# Interface edits in a nanobody against a bacterial DUF5615 family PIN-like protein

Target, DUF5615 family PIN-like protein: MTLLVDMNLPPTFASALESAGFSAVHWSDVGAPTADDFEILAWARQHGRVLITHDLDFSAILAASGDDAPSVVQLRAQDMLAPQLLQIVRMALTQHAAQIRRGALLSINEAGTRVRVLPLNR

Starting nanobody (both chains numbered sequentially): QVQLVESGGGLVQAGGSLRLSCAASGAYSGFYTMTWFRQAPGKEREFVAAVKVRNGKTTYLPSVKGRFTISRDNAKNTVYLQMSSLKPEDTAVYYCGGFKDDDDDEDFDEEYWGQGTQVTVSS

The two are predicted to dock like this:
């Protein structure tokens, strides 16, 4: 499973995911910091990467486009410490790996993980 | 219940301009993103533009970037799509979408869609 970490998460989060056994890159290492959300989402689709983000706008783009990829993990727990956030993301990626490989939107908060199968307009 | 209503579509010559509007009827609050998408007959639905309510950041389909501008008027709960340098390939029904955060941890975001407005660009 290969991951793309959005600009609204620090590059150290991508490093932590690599230390946990995932292949991860931060957007700052592959694209312009001024790239808009469509560009980031299109890049993730083209490179077969799962996008990890605090930004809720990616779900809106997926819903409007009706695309079945890339899979997106939305983190709604912005007040969590980075080690706790890493643990939650690791567990969600492991538990939902099959759905993520097929195309899914995951929404993660303190209560748990919600999964929608792409495309969202279904 | 919130309804999104598009207006401003019509027939225009290539190179021309139109301004689309999308007004939220009913009680509006809490949209974090508003979008435009389009669909031409026999084609897949296509994302066009989005604007974040919090900071005004915009996102565009590459083929319209530089020609289309999305903007919003928070006081009127209205989003606009200013379309210029129109091409025949821009011919489509244009739809407005709005996305609200669900206060309940159990559910995903609420999605609202308009009924569409026709834009026809003649050569």
């Amino acid at each position: 499973m290969t991951l793309l970490v959005d600009m609204n998460l620090p590059p150290t989060f991508a490093s932590a995911l690599e230390s946990a056994g995932f292949s991860a890159v931060h957007w700052s290492d592959v694209g312009a910091p001024t790239a808009d959300d469509f560009e980031i989402l299109a890049w993730a689709r083209q490179h077969g990467r799962v996008l990890i983000t605090h930004d809720l706008d990616f779900s809106a783009i997926l819903a409007a486009s009706g695309d079945d990829a890339p899979s997106v993990v939305q983190l709604r727990a912005q007040d969590m410490l980075a080690p706790q956030l890493l643990q939650i993301v690791r567990m969600a990626l492991t538990q939902h790996a099959a759905q993520i490989r097929r195309g899914a939107l995951l929404s993660i908060n303190e209560a748990g993980t919600r999964v929608r199968v792409l495309p969202l307009n279904r | 219940q919130v309804q999104l209503v598009e207006s401003g579509g019509g027939l225009v010559q290539a190179g021309g301009s139109l301004r689309l509007s999308c007004a939220a009827s009913g009680a509006y609050s809490g949209f974090y993103t508003m979008t435009w998408f389009r669909q031409a007959p026999g084609k897949e639905r296509e994302f066009v533009a989005a604007v974040k309510v919090r900071n005004g950041k915009t996102t565009y389909l590459p083929s319209v970037k530089g020609r289309f501008t999305i903007s919003r008027d928070n006081a009127k709960n209205t989003v606009y799509l200013q379309m210029s340098s129109l091409k025949p390939e821009d011919t489509a029904v244009y739809y407005c979408g709005g996305f609200k955060d669900d206060d309940d941890d159990e559910d995903f975001d609420e999605e609202y869609w308009g009924q569409g407005t026709q834009v026809t660009v003649s050569s």

All structures and binding effects below were predicted by computation, not measured.

## Step 1: Thr33 to Lys, Lys52 to His

Binder Thr33 (CDR1) hydrogen-bonded to target Asp57, while binder Lys52 (CDR2) formed salt bridges with target Asp37, Asp55 and Asp57. Relative to the starting design, the edits were predicted to be highly detrimental to binding. No reliable pose emerged. Lysine may have been too long for position 33, or histidine too short and weakly charged for the acidic patch.

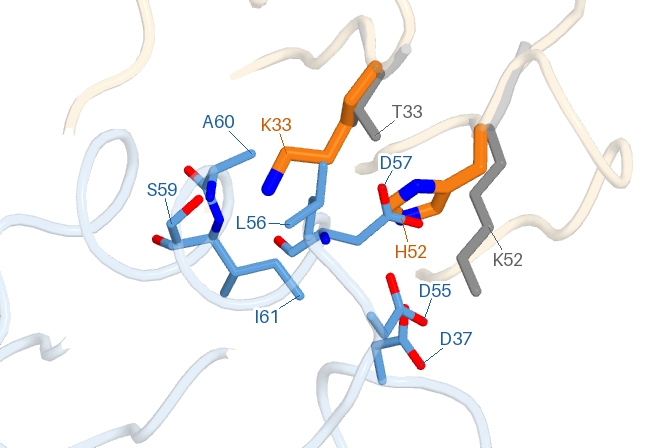
Thr33 to Lys and Lys52 to His, overlaid on the earlier pose near target Asp37, Asp55 and Asp57, with old side chains gray, new ones orange and target residues blue. Here and below, any dashes link polar atoms that lie close in one sampled model; the text follows the consensus of the predictions, so the two can differ.

## Step 2: Thr33 to Ile, Glu111 to Tyr

Binder Thr33 lay against target Asp57, and binder Glu111 (CDR3) paired with target Arg116. These edits strengthened the predicted interaction, and the variant became the incumbent. Ile33 contacted target Leu56, Asp57 and Ala60, and Tyr111 covered target Ala63 and Ala64. Nonpolar packing along this helix probably outweighed the lost polar bonds.

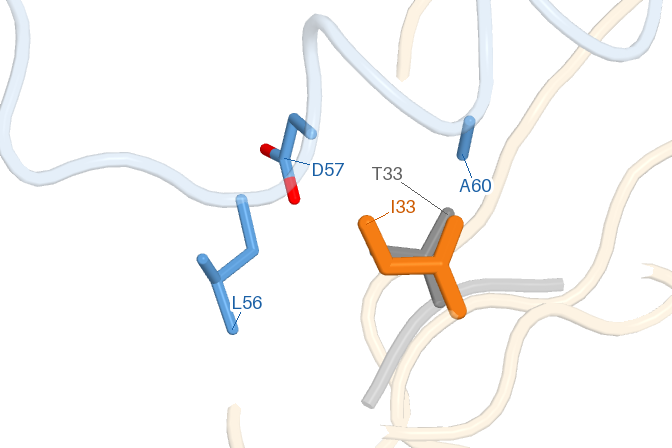
Thr33 to Ile, with target Leu56, Asp57 and Ala60.

## Step 3: Lys52 to Tyr, Lys57 to Asn, Thr59 to Trp, Tyr111 to Val

In the binder's CDR2, Lys52 paired with target Asp55 and Asp57, Lys57 grazed target Asp37, and Thr59 rested on target Asp36, Asp37 and Phe38. Binder Tyr111 covered target Ala63 and Ala64. With these edits, predicted binding fell sharply, and no pose was trustworthy. Removing both lysines beside an acidic surface was a plausible cause, as was crowding by tryptophan.

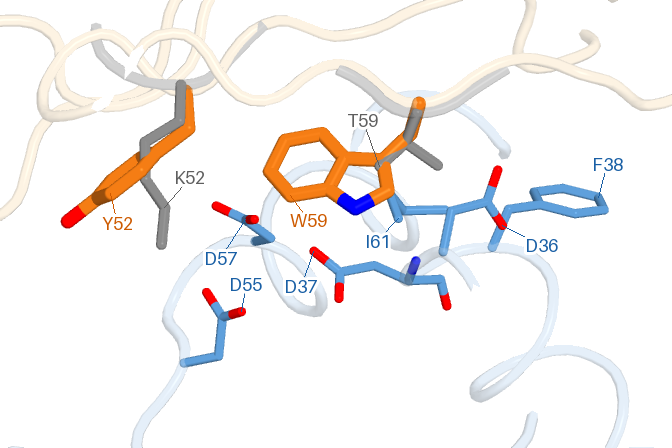
Thr59 to Trp and Lys52 to Tyr, overlaid on the earlier pose near target Asp37, Phe38 and Asp57.

## Step 4: Phe99 to Leu, Asp103 to Tyr, Asp104 to Trp, Phe108 to Tyr

In the binder's CDR3, Phe99 touched target Ser59, Ala60 and Ala63, and Asp103 bonded to target Arg76, Asn109 and Arg114. Binder Asp104 had no stable partner, and Phe108 leaned on target Arg116. The edits yielded a binder predicted to grip about as firmly as the incumbent, which was retained.

Leu99 contacted target Leu56 and Ala60, and Trp104 lay across the target from Ser107 to Arg114. Tyr103 only brushed target Arg76, and Tyr108 made no lasting contact. Gains and losses may have cancelled.

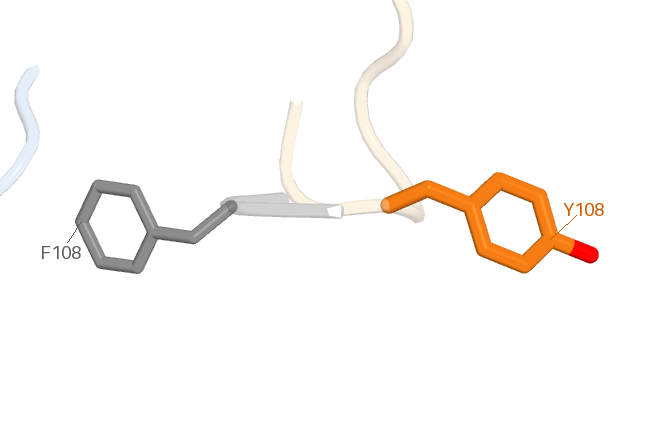
Phe108 to Tyr, with the old binder overlaid on the new pose and no target residue near enough to draw.

## Step 5: Tyr32 to Phe, Asp101 to Glu, Asp102 to Leu, Tyr111 to Phe

Binder Tyr32 (CDR1) touched target Leu56 and hydrogen-bonded to Ser59. Binder Asp101 paired with target Arg76, which Asp102 grazed, and Tyr111 covered target Ala63 and Ala64. In this variant, the modelled interaction was greatly weakened. Phe32 lost the hydrogen bond, but Glu101 kept the salt bridge, Leu102 remained peripheral and Phe111 still covered the alanines. These modest changes did not explain so large a loss.

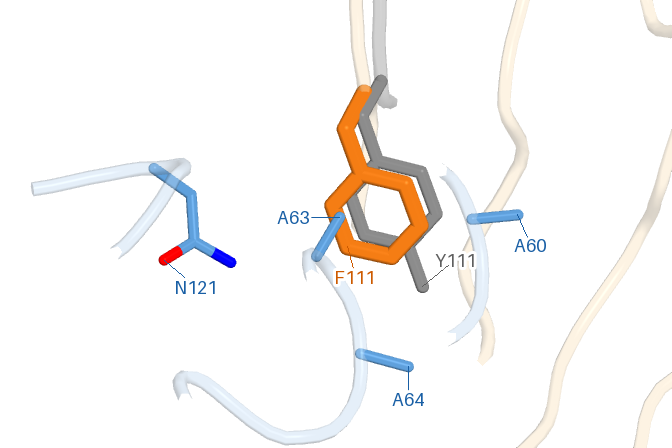
Tyr111 to Phe, with target Ala60, Ala63, Ala64 and Asn121.

## Step 6: Ile33 to Thr

Binder Ile33 sat against target Leu56, Asp57 and Ala60. The computed verdict on restoring threonine was far worse binding, with no dependable pose. Isoleucine therefore mattered when Tyr111 was present, probably because it filled the space beside the helix better than the smaller, polar threonine.

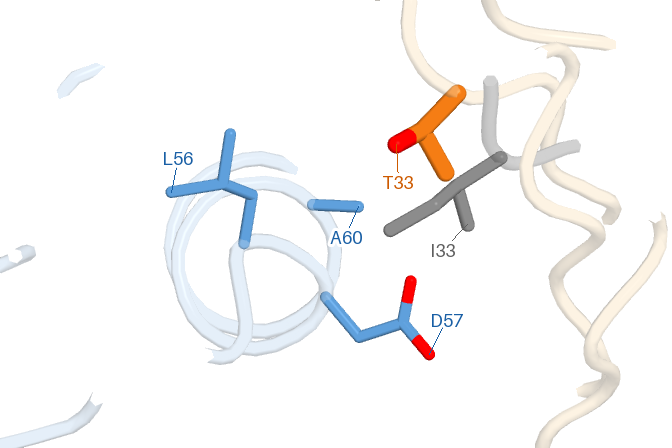
Ile33 to Thr, with target Leu56, Asp57 and Ala60.

## Step 7: Lys52 to Thr

Binder Lys52 formed salt bridges with target Asp55 and Asp57. Relative to the incumbent, threonine was predicted to be detrimental to binding. Thr52 hydrogen-bonded to target Asp57, and binder Tyr32 lost its bond to target Ser59. In this background, a neutral hydroxyl apparently could not replace the positive charge.

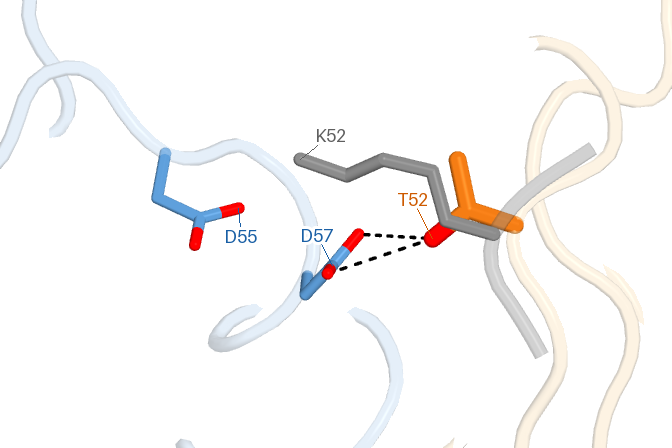
Lys52 to Thr, with target Asp55 and Asp57.

## Step 8: Asp102 to Glu, Asp105 to Ile

In the binder's CDR3, Asp102 only skimmed target Arg76, and Asp105 target Arg114. The edits weakened the predicted interaction. Both replacements were just as marginal, so direct contacts offered no explanation. Less negative charge near the arginines, or an altered loop shape, may have contributed.

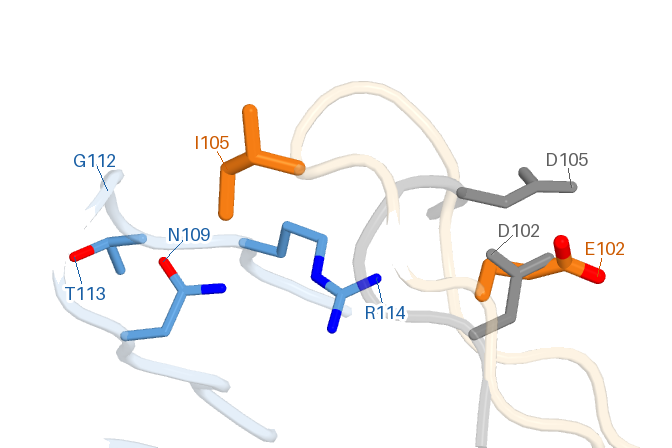
Asp102 to Glu and Asp105 to Ile, with target Asn109, Thr113 and Arg114.

## Step 9: Tyr32 to His, Lys52 to Thr, Phe108 to Trp, Glu110 to Arg

Binder Tyr32 contacted target Leu56 and Ser59, and Lys52 paired with target Asp55 and Asp57. Binder Phe108 leaned on target Arg116, which Glu110 grazed. With these edits, predicted binding rose, and the variant became the incumbent.

Trp108 spread over Leu105, Ser107, Arg114 and Arg116 on the target's strands. Thr52 hydrogen-bonded to target Asp57, His32 had no steady partner, and Arg110 brushed target Asn121. The broader ring was a plausible source of the gain, although it was not isolated. Thr52 had been unfavorable alone, so the other edits presumably offset or removed its cost.

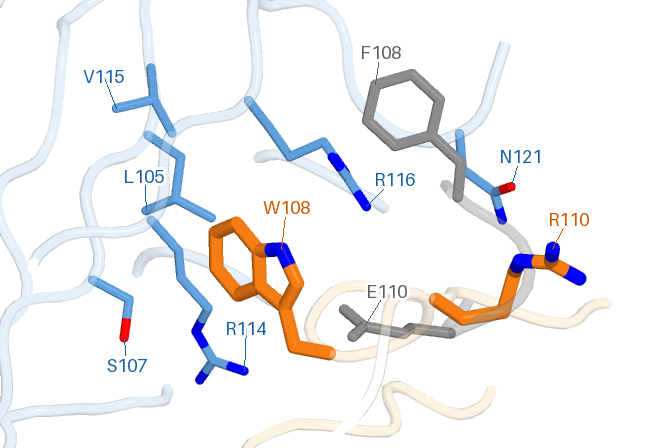
Phe108 to Trp and Glu110 to Arg, with the old binder overlaid on the new pose near target Leu105, Arg114, Arg116 and Asn121.

## Step 10: Trp108 to Val

Binder Trp108 covered target Leu105, Ser107, Arg114 and Arg116. Valine yielded a binder predicted to grip far less firmly than the incumbent, and its placement was uncertain. A small branched side chain probably could not span this surface, where a flat ring can lie against both leucine and arginine.

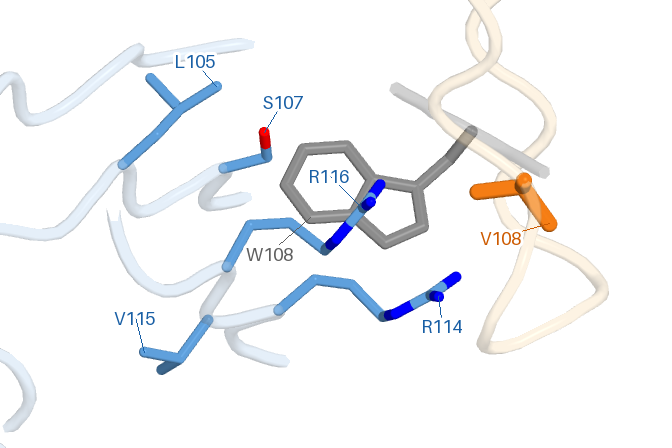
Trp108 to Val, with target Leu105, Ser107, Arg114 and Arg116.

## Step 11: Phe99 to Tyr

Binder Phe99 rested on target Ser59, Ala60 and Ala63. In the tyrosine variant, the modelled interaction was weakened. Tyr99 kept the first two contacts but lost Ala63. The added hydroxyl may have shifted the ring or been partly buried without a partner.

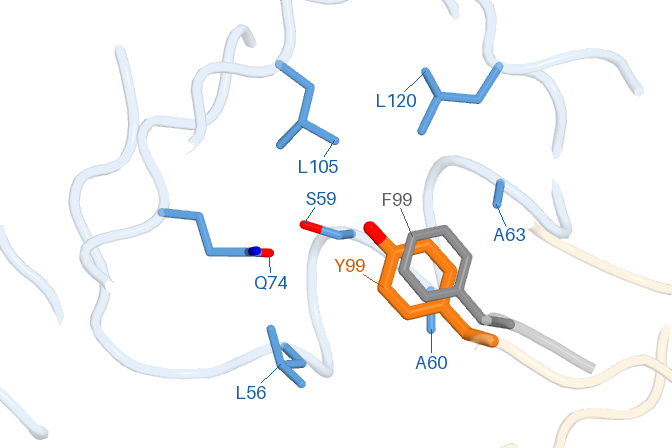
Phe99 to Tyr, with target Leu56, Ser59, Ala60 and Ala63.

## Step 12: Ile33 to Leu, Trp108 to Ile

Binder Ile33 contacted target Leu56, Asp57 and Ala60, while Trp108 lay on the target's strands. The computed verdict on the pair was far worse binding, without a credible pose. Loss of the ring could have sufficed, given step 10, so leucine's own effect remained unknown.

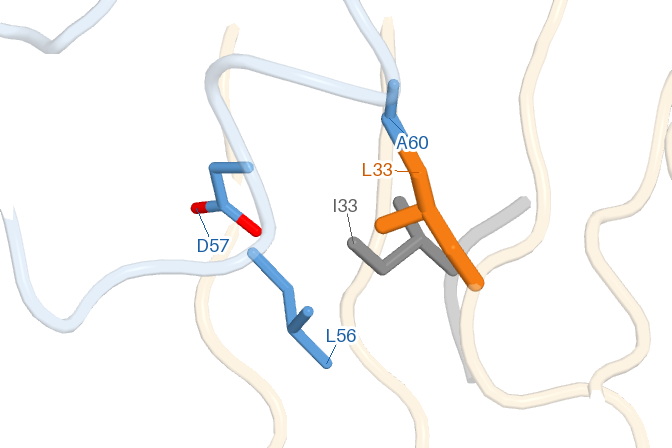
Ile33 to Leu, with target Leu56, Asp57 and Ala60.

## Step 13: Phe99 to Ser, Trp108 to Phe

Binder Phe99 touched target Ser59, Ala60 and Ala63, and Trp108 covered target Leu105, Ser107, Arg114 and Arg116. Relative to the incumbent, the edits were predicted to be strongly detrimental. Phe108 kept the strand contacts and added target Val115, whereas Ser99 made no stable contact. Binder Thr59 also slipped off target Asp36 and Phe38. This suggested, without isolating it, that lost nonpolar bulk at position 99 was the greater problem.

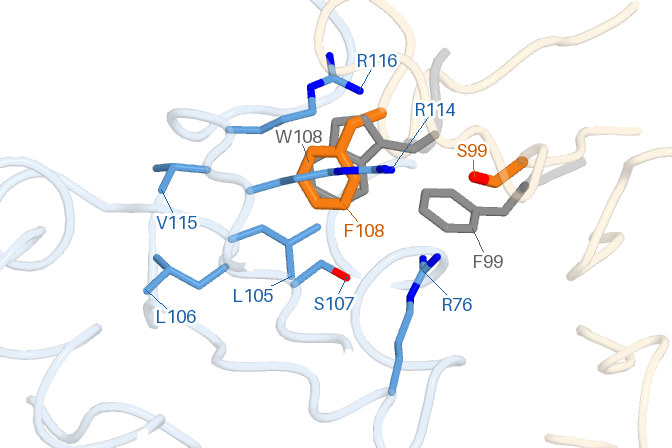
Trp108 to Phe and Phe99 to Ser, with target Leu105, Ser107, Arg114 and Arg116.

## Step 14: Thr35 to Gly

Binder Thr35 (CDR1) abutted target Ala64. The edit greatly weakened the predicted interaction and left the pose unresolved. Glycine may have opened a gap beside the helix or loosened the binder's own strand.

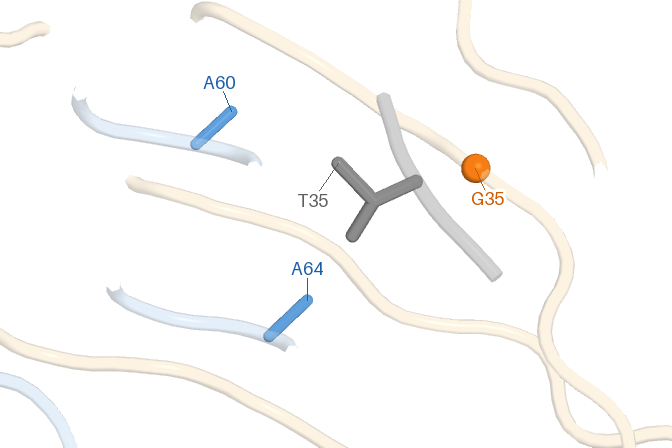
Thr35 to Gly, with target Ala60 and Ala64.

## Step 15: Thr59 to Asn, Glu106 to Arg, Trp108 to Arg, Asp109 to Trp

Binder Thr59 rested on target Asp36, Asp37 and Phe38. In CDR3, Glu106 made a backbone hydrogen bond with target Arg116, Trp108 covered the strands, and Asp109 formed a salt bridge with target Arg116. With these edits, predicted binding dropped steeply, and no convincing pose remained. The new arginines may have been repelled by target Arg114 and Arg116, though losing Trp108 could alone have been enough.

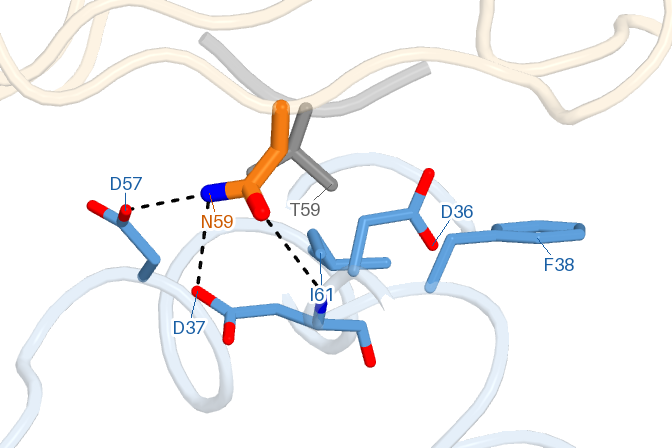
Thr59 to Asn, with target Asp36, Asp37 and Phe38.

## Step 16: Ile33 to Leu, Lys57 to His

Binder Ile33 sat against target Leu56, Asp57 and Ala60, and binder Lys57 now formed the salt bridges to target Asp37, Asp55 and Asp57. The edits yielded a binder predicted to grip much less firmly, with no reliable pose. Lys57 had apparently inherited the role of Lys52, which histidine would fill poorly. Leucine's different branching may also have contributed.

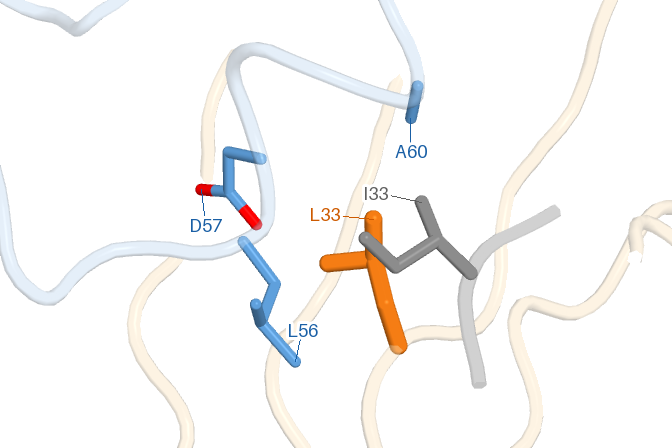
Ile33 to Leu, with target Leu56, Asp57 and Ala60.

## Step 17: Asp109 to Pro

Binder Asp109 (CDR3) lay against target Arg116 and formed a salt bridge with it. In the proline variant, the modelled interaction was strengthened, and this design became the incumbent. Pro109 contacted target Leu105, while binder Phe47 reached target Ala64 and Thr59 hydrogen-bonded to the backbone of target Phe38. Proline may have stiffened the loop beside Trp108 while adding nonpolar contact, outweighing the lost salt bridge.

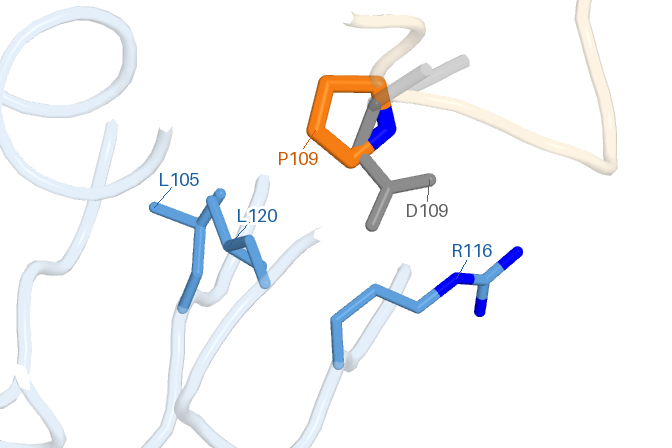
Asp109 to Pro, with target Leu105, Arg116 and Leu120.

## Step 18: Phe99 to Val, Trp108 to Val

Binder Phe99 lay on the target helix. Trp108 covered target Leu105 to Ser107 and Arg114 to Arg116, with a backbone hydrogen bond to Arg116. The computed verdict on the two valines was far worse binding, and no pose could be trusted. As in step 10, valine was probably too small for position 108; its effect at 99 could not be separated.

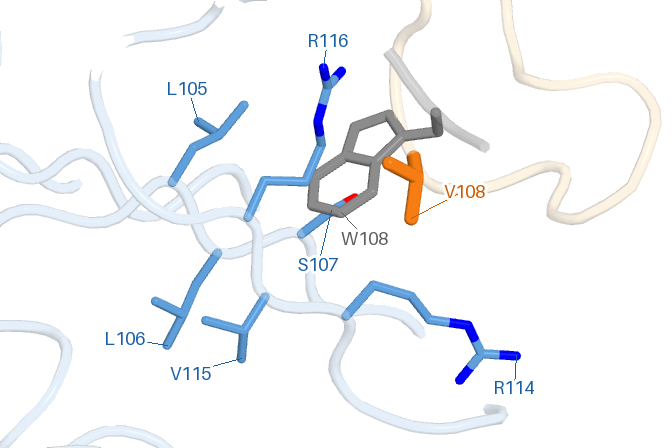
Trp108 to Val, with target Leu105, Ser107, Arg114 and Arg116.

## Final design and the target's preferences

The best design came from step 17 and carried His32, Ile33, Thr52, Trp108, Pro109, Arg110 and Tyr111. It was predicted to bind far better than the start, with a confidently modelled interface.

Final sequence: QVQLVESGGGLVQAGGSLRLSCAASGAYSGFHIMTWFRQAPGKEREFVAAVTVRNGKTTYLPSVKGRFTISRDNAKNTVYLQMSSLKPEDTAVYYCGGFKDDDDDEDWPRYYWGQGTQVTVSS

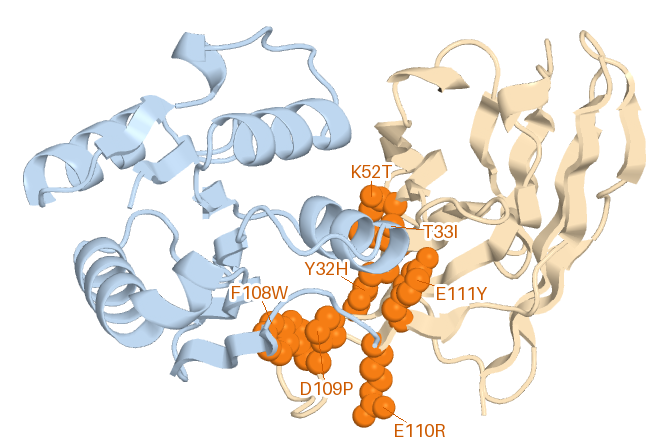
The final complex, with the target pale blue, the binder pale orange and side chains differing from the start as orange spheres.

Along the target helix from Leu56 to Ser65, the predictions favored close, largely nonpolar packing: isoleucine at binder position 33, threonine at 35, phenylalanine at 99 and tyrosine at 111. The binder's framework supported these contacts, with Phe37 and Phe47 against the helix, Arg45 bonded to its backbone, and Leu61 and Pro62 against target Phe38.

On the target's strands, the predictions favored a broad aromatic ring at binder position 108, with proline at 109. Target Asp37, Asp55 and Asp57 appeared to want a CDR2 lysine, finally supplied by binder Lys57, with compact threonines at 52 and 59. Target Arg76 and Arg114 were met by the acidic CDR3 residues Asp101 and Asp103, although neither was edited alone.

The predictions argued against small aliphatic residues at binder position 108, glycine at 35, threonine at 33 alongside Tyr111, and tyrosine at 99. Less certainly, because these edits came in groups, they disfavored serine at 99, leucine at 33, removing both CDR2 lysines, and placing arginines opposite the target's own.